The target is an M20/M25/M40 family metallo-hydrolase from an unclassified Streptomyces, possibly just one domain of it: MTPVAAPETQPPRAEVKAAVELYLALHRAPELSGAEHATAALLADRLTALGLTVHRGLAGTPSFLAELRNGPGPTVLIRTELDALPVTEATGLPYASTVPGAMHACGHDLHAAAALGVVSVLNDY

The starting design is a 67-residue minibinder: FGVYSFNDEDDVDKLIYEDTLDYDGDKMFLRLKNFDFKSVKKLMFKFIFEIFLEFSKEYGIKDPSDF

Predicted structure:
Amino acid sequence: MTPVAAPETQPPRAEVKAAVELYLALHRAPELSGAEHATAALLADRLTALGLTVHRGLAGTPSFLAELRNGPGPTVLIRTELDALPVTEATGLPYASTVPGAMHACGHDLHAAAALGVVSVLNDY
Amino acid sequence: FGVYSFNDEDDVDKLIYEDTLDYDGDKMFLRLKNFDFKSVKKLMFKFIFEIFLEFSKEYGIKDPSDF
């Protein structure tokens, strides 16, 4: 059984724009390690709305697992981090963190948004 | 982030379990059954690039390090 290939074309514009909006939402509301409750809920709720099976609160933490079933075959696992760093954002940007002393300075918000975009594409095929 | 391929579901479960207990930050795990590893990984990088481009057009950002 040959695994299903992701499309070779550019991601659909609608899915890219949705991912940008998700990135901005995550960047504005960073949460530190161990306290990523709203981040986890936002992402898990989106994945649930896409029809994935979601297992929340792994080992009593904000970590979670979402599964996209597509028949028997090998598993591709994407792992992204949820945490922001204890850094005050002084960028003055319109999407800057609204949480004093916390900022996504390592790009984990970008990675999470991209991963959601990947799932949105794979879920439609 | 990381993108991995497994033929054995026990190995997937083991990675998730061990990684969850590692206090290096909390994680989102996406288990994608019966998809091609290389094409999924490529799509992940395409999304990262496309988010940056679309964001740059809207906010005038030219350097990914500003993310």
């Amino acid at each position: 059984m040959t695994p299903v290939a992701a499309p070779e074309t550019q991601p659909p514009r609608a899915e890219v724009k949705a991912a940008v909006e998700l990135y901005l939402a995550l960047h504005r509301a960073p949460e530190l390690s161990g306290a990523e409750h709203a981040t986890a809920a936002l992402l898990a709720d989106r994945l649930t709305a896409l029809g994935l099976t979601v297992h929340r609160g792994l080992a009593g933490t904000p970590s979670f697992l979402a599964e996209l079933r597509n028949g028997p075959g090998p598993t591709v696992l994407i792992r992204t981090e949820l945490d922001a760093l204890p850094v005050t954002e002084a960028t003055g940007l319109p999407y800057a963190s609204t949480v004093p002393g916390a900022m996504h300075a390592c790009g984990h918000d970008l990675h999470a948004a991209a991963a959601l975009g990947v799932v949105s594409v794979l879920n439609d095929y | 982030f990381g993108v991995y391929s497994f033929n054995d579901e026990d190995d997937v479960d083991k990675l998730i379990y061990e990684d969850t207990l590692d206090y290096d930050g909390d994680k989102m795990f996406l288990r994608l059954k019966n998809f091609d590893f290389k094409s999924v990984k490529k799509l992940m990088f395409k999304f990262i690039f496309e988010i940056f481009l679309e964001f740059s057009k809207e906010y005038g950002i030219k350097d990914p390090s500003d993310f």

The site has two main parts. Two binder strands pair with the target's strands around Phe64 to Leu68 and Thr75 to Glu81, while the binder's second helix lies across a largely hydrophobic helical surface that includes the target's Val16, Tyr23, Leu110 and Val118. All structures and binding effects here are computed, and would take experiments to confirm.

## Step 1: Positions 51 and 67

What happens to binding with valine in place of the binder's Ile51 and isoleucine in place of Phe67? It is predicted to stay put. The shorter valine still touches the target's Ala19, Val20 and Leu110 but misses Ala113 and Ala114, and Ile67 gives up the phenylalanine's contacts with the target's Tyr23 and Leu110. Neighbors pick up some packing, which may compensate. The starting design remains the running best.

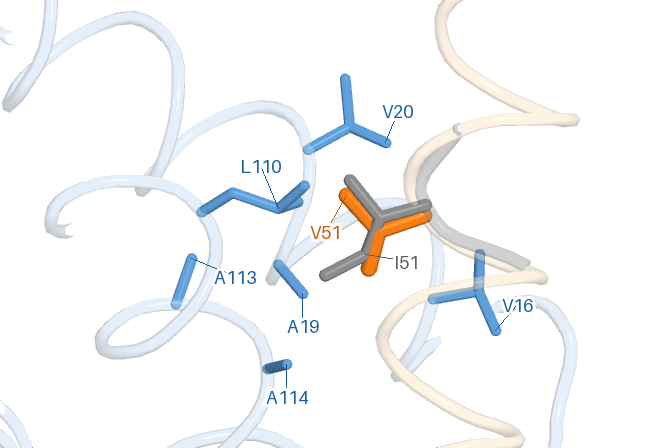
Valine in place of Ile51 near the target's Ala19, Val20 and Leu110, with the old side chain gray, the new one orange and target residues blue. These views use one predicted model apiece and draw its polar contacts as dashes; the text follows the consensus of the predictions, so the two can differ.

## Step 2: Position 67

Should I prioritize leucine in place of Phe67? Yes, predicted binding rises. Leucine keeps the packing against the target's Tyr23 and Leu110, and its backbone gains a hydrogen bond to that tyrosine. The smaller side chain may let the binder's tail settle more snugly. This becomes the running best.

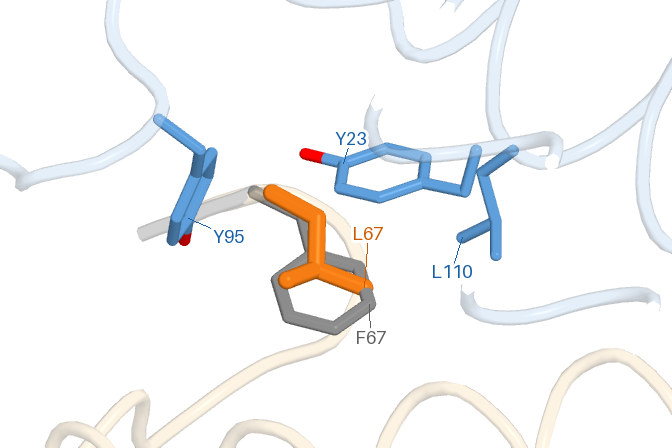
Leucine in place of Phe67, with the target's Tyr23, Tyr95 and Leu110.

## Step 3: Positions 5 and 67

Suppose alanine stood in place of Ser5 and phenylalanine in place of Leu67. Would this be a poorer binder? Yes, the prediction is poorer. Position 5 only grazes the target's Thr75 either way, while Phe67 keeps Leu110 but loses hold of the target's Tyr23. Since this undoes step 2, phenylalanine is the likelier cause. Neither mutation is kept.

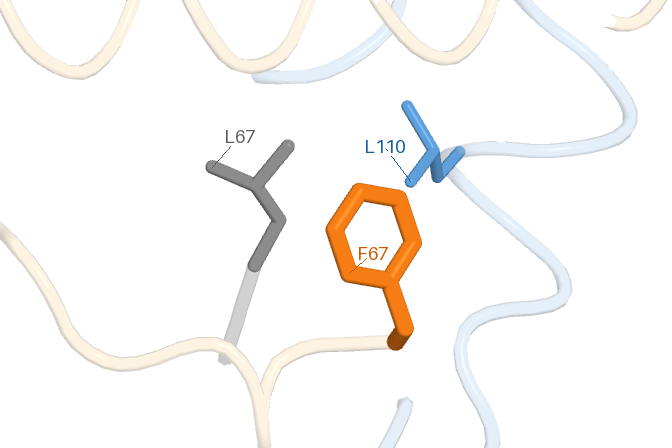
Phenylalanine in place of Leu67 beside the target's Leu110, with the old binder laid onto the new pose.

## Step 4: Positions 3 and 55

Suppose we put phenylalanine in place of Val3 and leucine in place of Phe55. What would happen to binding? Probably little, by the prediction. Position 3 rests on the target's Ile78 as before. Leu55 keeps the target's Tyr23 but loses Val20, Leu24 and Tyr95, and the contacts don't explain why the pair gets away with that. The running best stands.

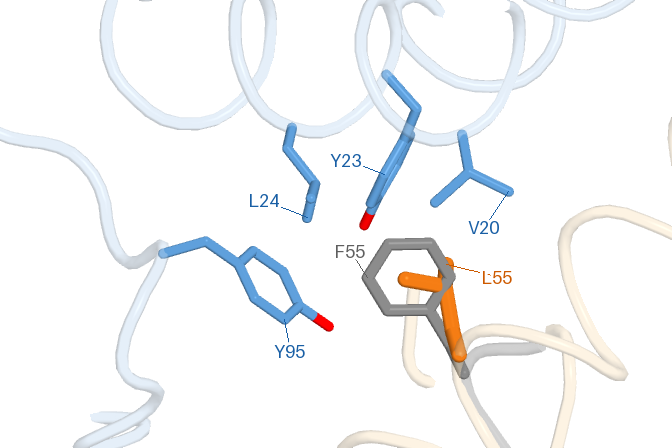
Leucine in place of Phe55, with the target's Val20, Tyr23, Leu24 and Tyr95.

## Step 5: Position 2

With glutamate in place of Gly2, does the binder bind more or less avidly? Neither, as modelled. Position 2 pairs with the target's Arg79 through the backbone, which glutamate does too, and the new acid forms no salt bridge. Although the binder's Tyr4 loses touch with Arg79, the result is level, and glycine stays.

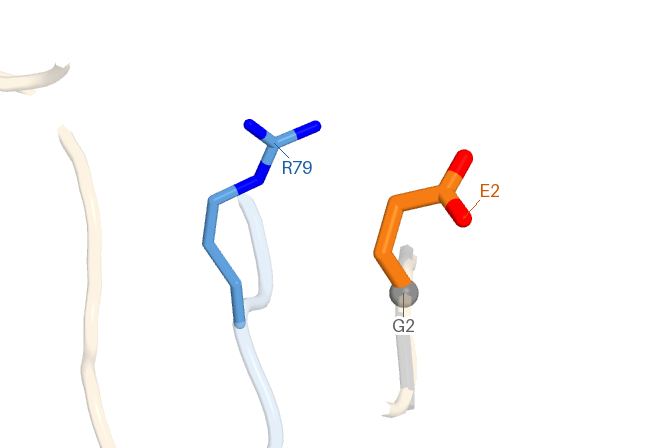
Glutamate in place of Gly2, beside the target's Arg79.

## Step 6: Positions 50 and 64

Could aspartate in place of Glu50 and glutamine in place of Pro64 cost the binder some grip? Yes, the predicted grip loosens. Aspartate is one carbon shorter, and the salt bridge to the target's Arg13 disappears. Gln64 loses proline's faint touch on the target's Leu110, and the binder's Leu67 loses its hydrogen bond and its Leu110 packing, perhaps because the tail is floppier. Either mutation could be responsible, and both are dropped.

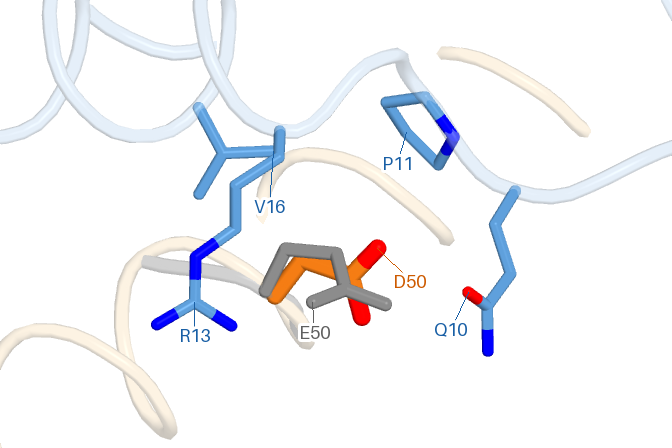
Aspartate in place of Glu50, with the target's Pro11, Arg13 and Val16.

## Step 7: Position 20

What happens to binding with isoleucine in place of Thr20? The prediction holds steady. Both residues, on the binder's first helix, lean on the target's Leu58, and the greasier one finds no new partner. Threonine stays.

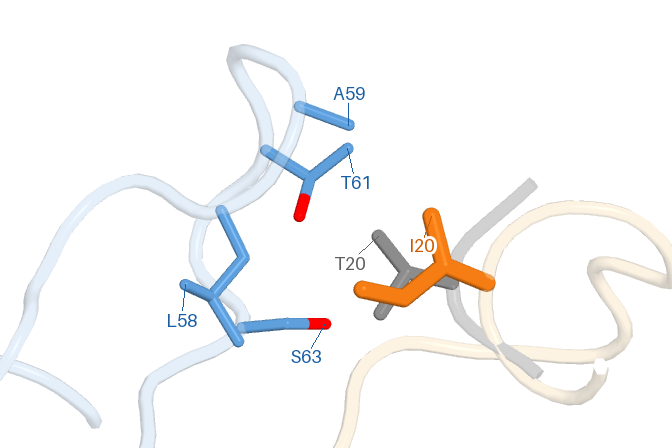
Isoleucine in place of Thr20, near the target's Leu58 and Ala59.

## Step 8: Position 27

Should I prioritize asparagine in place of Lys27? There is no particular reason to, as predicted binding is unchanged. Asparagine preserves this strand position's backbone bonds to the target's Ser63 and Phe64. It gains a hydrogen bond to Arg79 but loses contact with Glu81, apparently an even trade. The running best keeps its lysine.

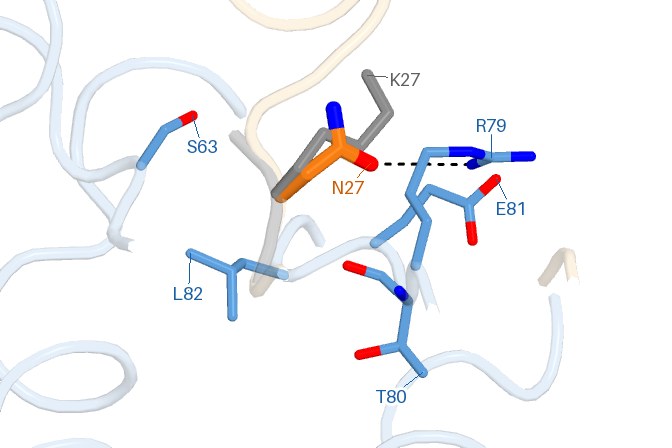
Asparagine in place of Lys27, with the target's Ser63, Arg79 and Glu81.

## Step 9: Positions 26 and 55

Suppose glycine stood in place of Asp26 and methionine in place of Phe55. Would this be a poorer binder? No, it is predicted to be a better one. Asp26 sits in a loop close to the target's Glu36 and Asp83, where like charges repel. Glycine removes that charge, keeps the backbone bond to Leu82 and makes one to Glu36. Met55 still covers the target's Tyr23, Leu24 and Tyr95, though not Val20. Charge relief is a plausible reason, but neither mutation is tested alone. Both join the running best.

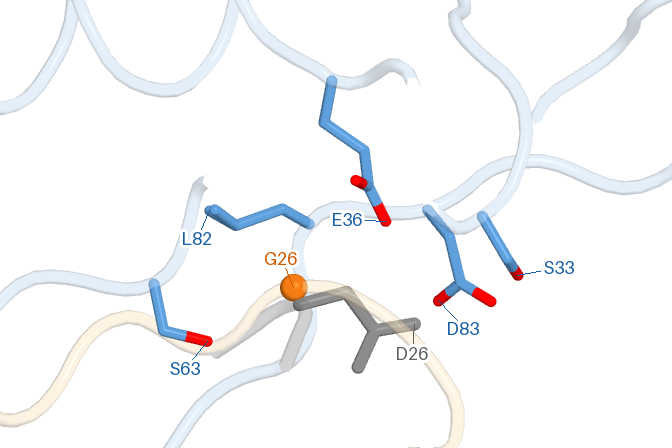
Glycine in place of Asp26, with the target's Glu36, Leu82 and Asp83.

## Step 10: Position 34

Suppose histidine were introduced in place of Asn34. What would happen to binding? Little change is expected. Asparagine nestles against the target's Asn70 to Gly73 loop. Histidine trades much of that for contacts with the target's Met1, Thr2 and Pro3, while keeping the backbone bonds to Val4 and Pro74. The two arrangements seem equivalent, and asparagine stays.

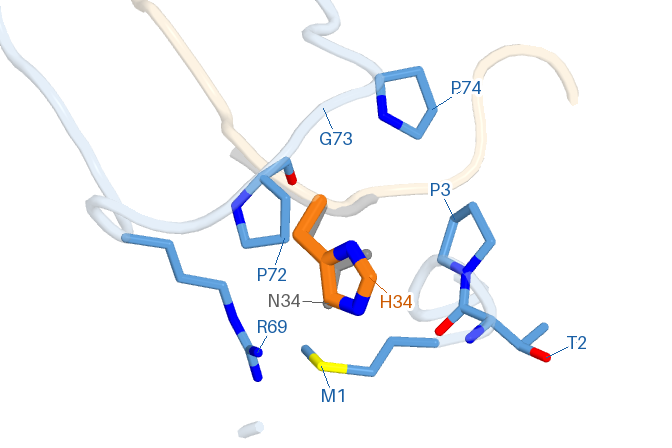
Histidine in place of Asn34, with the target's Met1, Thr2, Pro3 and Pro72.

## Step 11: Positions 19 and 27

With leucine in place of Asp19 and asparagine in place of Lys27, does the binder bind more or less avidly? More avidly, the prediction says. Leu19 gives up a salt bridge to the target's Arg79 but still packs against it. Asn27 removes a positive charge beside that arginine and hydrogen bonds to it and to Ser63.

Asparagine alone made no difference on the earlier design in step 8, so the gain may come from leucine or from the combination. Perhaps the acid is dispensable once there is no lysine to offset. Both mutations enter the running best.

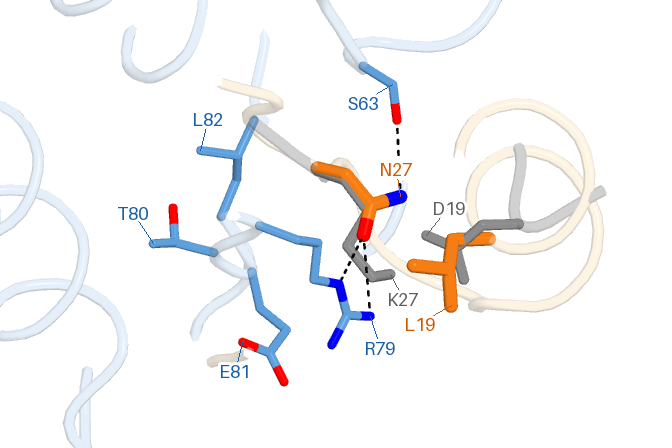
Leucine in place of Asp19 and asparagine in place of Lys27, with the target's Ser63, Arg79 and Glu81.

## Step 12: Position 67

Could tyrosine in place of Leu67 cost the binder some grip? Yes, the modelled grip weakens. Tyrosine makes no lasting contact, so the hydrogen bond and the packing on the target's Tyr23 and Leu110 all go. As with phenylalanine, a ring seems to fit this spot less well than leucine, which stays.

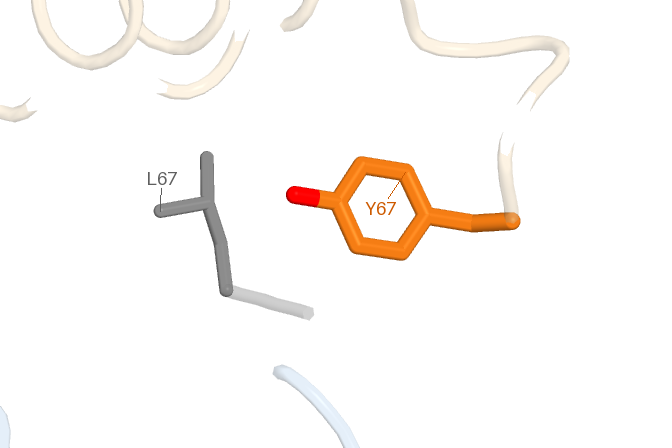
Tyrosine in place of Leu67, with the old binder laid onto the new pose and no target residue close enough to draw.

## Step 13: Positions 30 and 37

What happens to binding with phenylalanine in place of Leu30 and methionine in place of Phe37? It is expected to stay about the same. Phe30 keeps leucine's contacts with the target's Leu47, Ile78, Ala115 and Val119 and adds Ala66, while Met37 still meets Val76. Losses along the binder's first strand may offset the extra packing. Neither is carried forward.

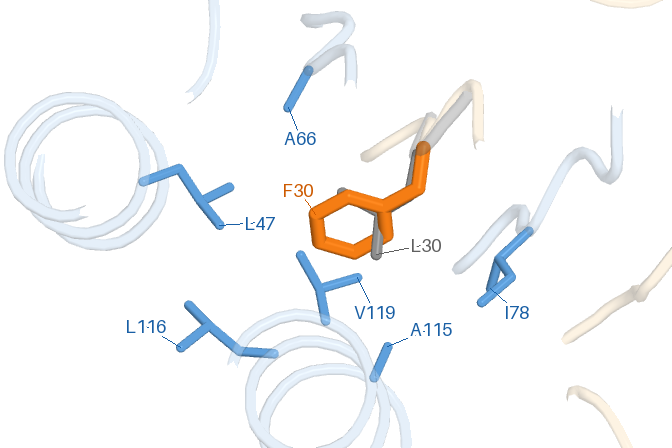
Phenylalanine in place of Leu30, among the target's Leu47, Ala66, Ile78 and Val119.

## Step 14: Positions 39 and 47

Should I prioritize isoleucine in place of Ser39 with serine in place of Phe47? Not especially, since computed binding is level. Ile39 trades the target's Ala5 and Ala6 for Pro7. Phe47 spans a broad patch including the target's Pro11, Val16, Val118 and Val121, whereas serine reaches only Ala114. New hydrogen bonds form at the target's Asn70 and Pro72, but the contacts don't really explain why so much packing can go. The running best stands.

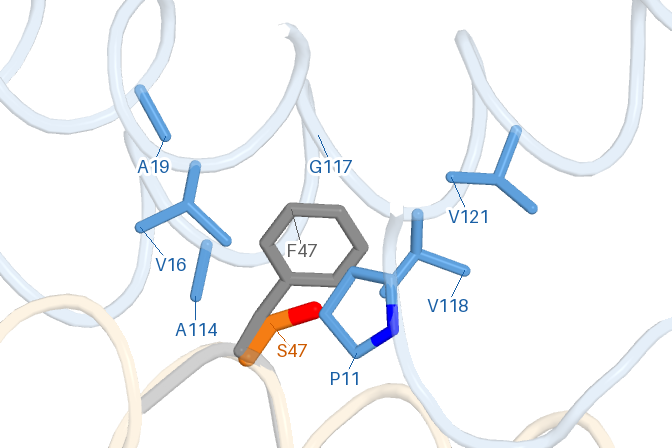
Serine in place of Phe47, with the target's Pro11, Val16, Ala114 and Val118.

## Step 15: Positions 2 and 26

Suppose tyrosine stood in place of Gly2 and asparagine in place of Gly26. Would this be a poorer binder? Yes, according to the prediction. Tyr2 adds packing on the target's Arg79, and Asn26 adds hydrogen bonds to Glu36, Thr61 and Ser63, but the binder's Phe1 loses its hold on Thr80 and Glu81. The new bulk may strain the fit, though the blame can't be assigned to either mutation. Both glycines stay.

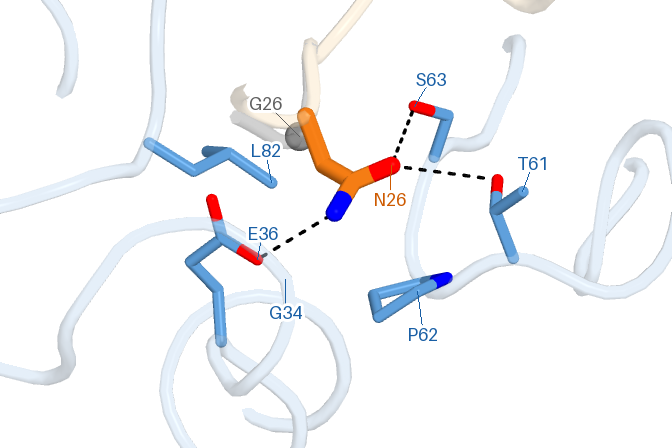
Asparagine in place of Gly26, with the target's Glu36, Thr61 and Ser63.

## Step 16: Position 25

Suppose tyrosine were introduced in place of Gly25. What would happen to binding? Hardly any change is predicted. Where glycine only brushes the surface, tyrosine lies against the target's Ser33, Glu81 and Asp83. But the binder's own Tyr23 loses Glu81 and Asp83, so one ring seems merely to replace another. Glycine stays.

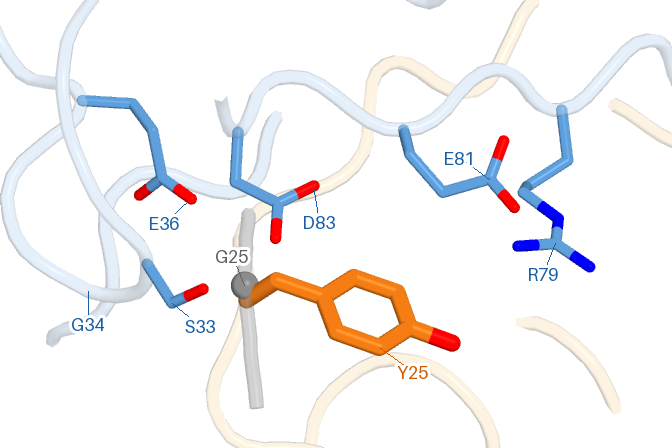
Tyrosine in place of Gly25, with the target's Ser33, Glu81 and Asp83.

## Step 17: Position 32

With tyrosine in place of Leu32, does the binder bind more or less avidly? Less avidly, as computed. Leucine packs among the target's Leu68, Val76 and Ile78. Tyrosine keeps Leu68 but trades the other two for Val119 and Leu122, and the binder's Lys33 loses its backbone bond to Leu68. A large ring with a polar tip probably disturbs the strand pairing in this greasy spot. Leucine stays.

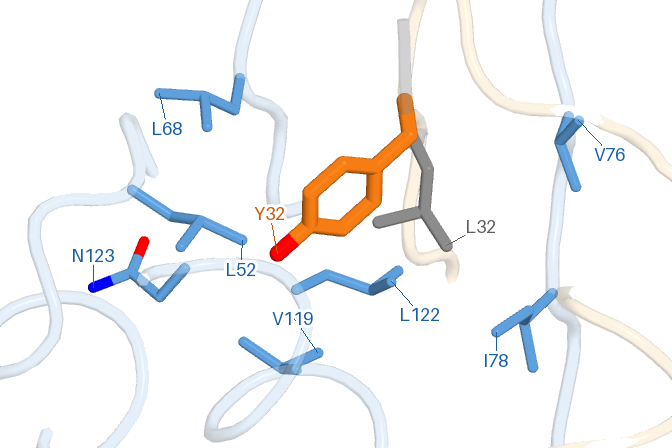
Tyrosine in place of Leu32, with the target's Leu68, Val76, Ile78, Val119 and Leu122.

## What this target wants

The best design overall comes from step 11. It carries Leu19, Gly26, Asn27, Met55 and Leu67, and is predicted to bind far better than the start, with a confidently modelled interface.

Its sequence is: FGVYSFNDEDDVDKLIYELTLDYDGGNMFLRLKNFDFKSVKKLMFKFIFEIFLEMSKEYGIKDPSDL

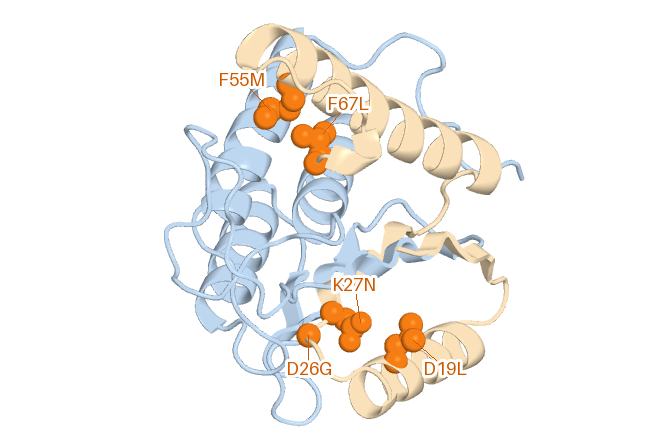
The final complex, with the target pale blue, the binder pale orange and side chains that differ from the start as orange spheres.

The modelled interface rests on backbone pairing by binder residues 2 to 6 and 27 to 33, with hydrophobic side chains at 28, 29, 30 and 32. The second helix adds nonpolar packing from Leu43, Met44, Phe47 and Ile51, although variants with smaller residues at 47 or 51 hold level.

The predictions favor leucine at binder position 67, against the target's Tyr23 and Leu110, and leucine over tyrosine at 32. With less certainty, because these mutations come in pairs, they favor glycine at 26 beside the target's acidic Glu36 and Asp83, methionine at 55, uncharged Leu19 and Asn27 around the target's Arg79, and keeping Glu50 and Pro64. They argue against aromatic rings at 67, enlarging positions 2 and 26 together, and probably an acid at 26. Adding bulk just to make more contacts brings no predicted gain at 25 or 30.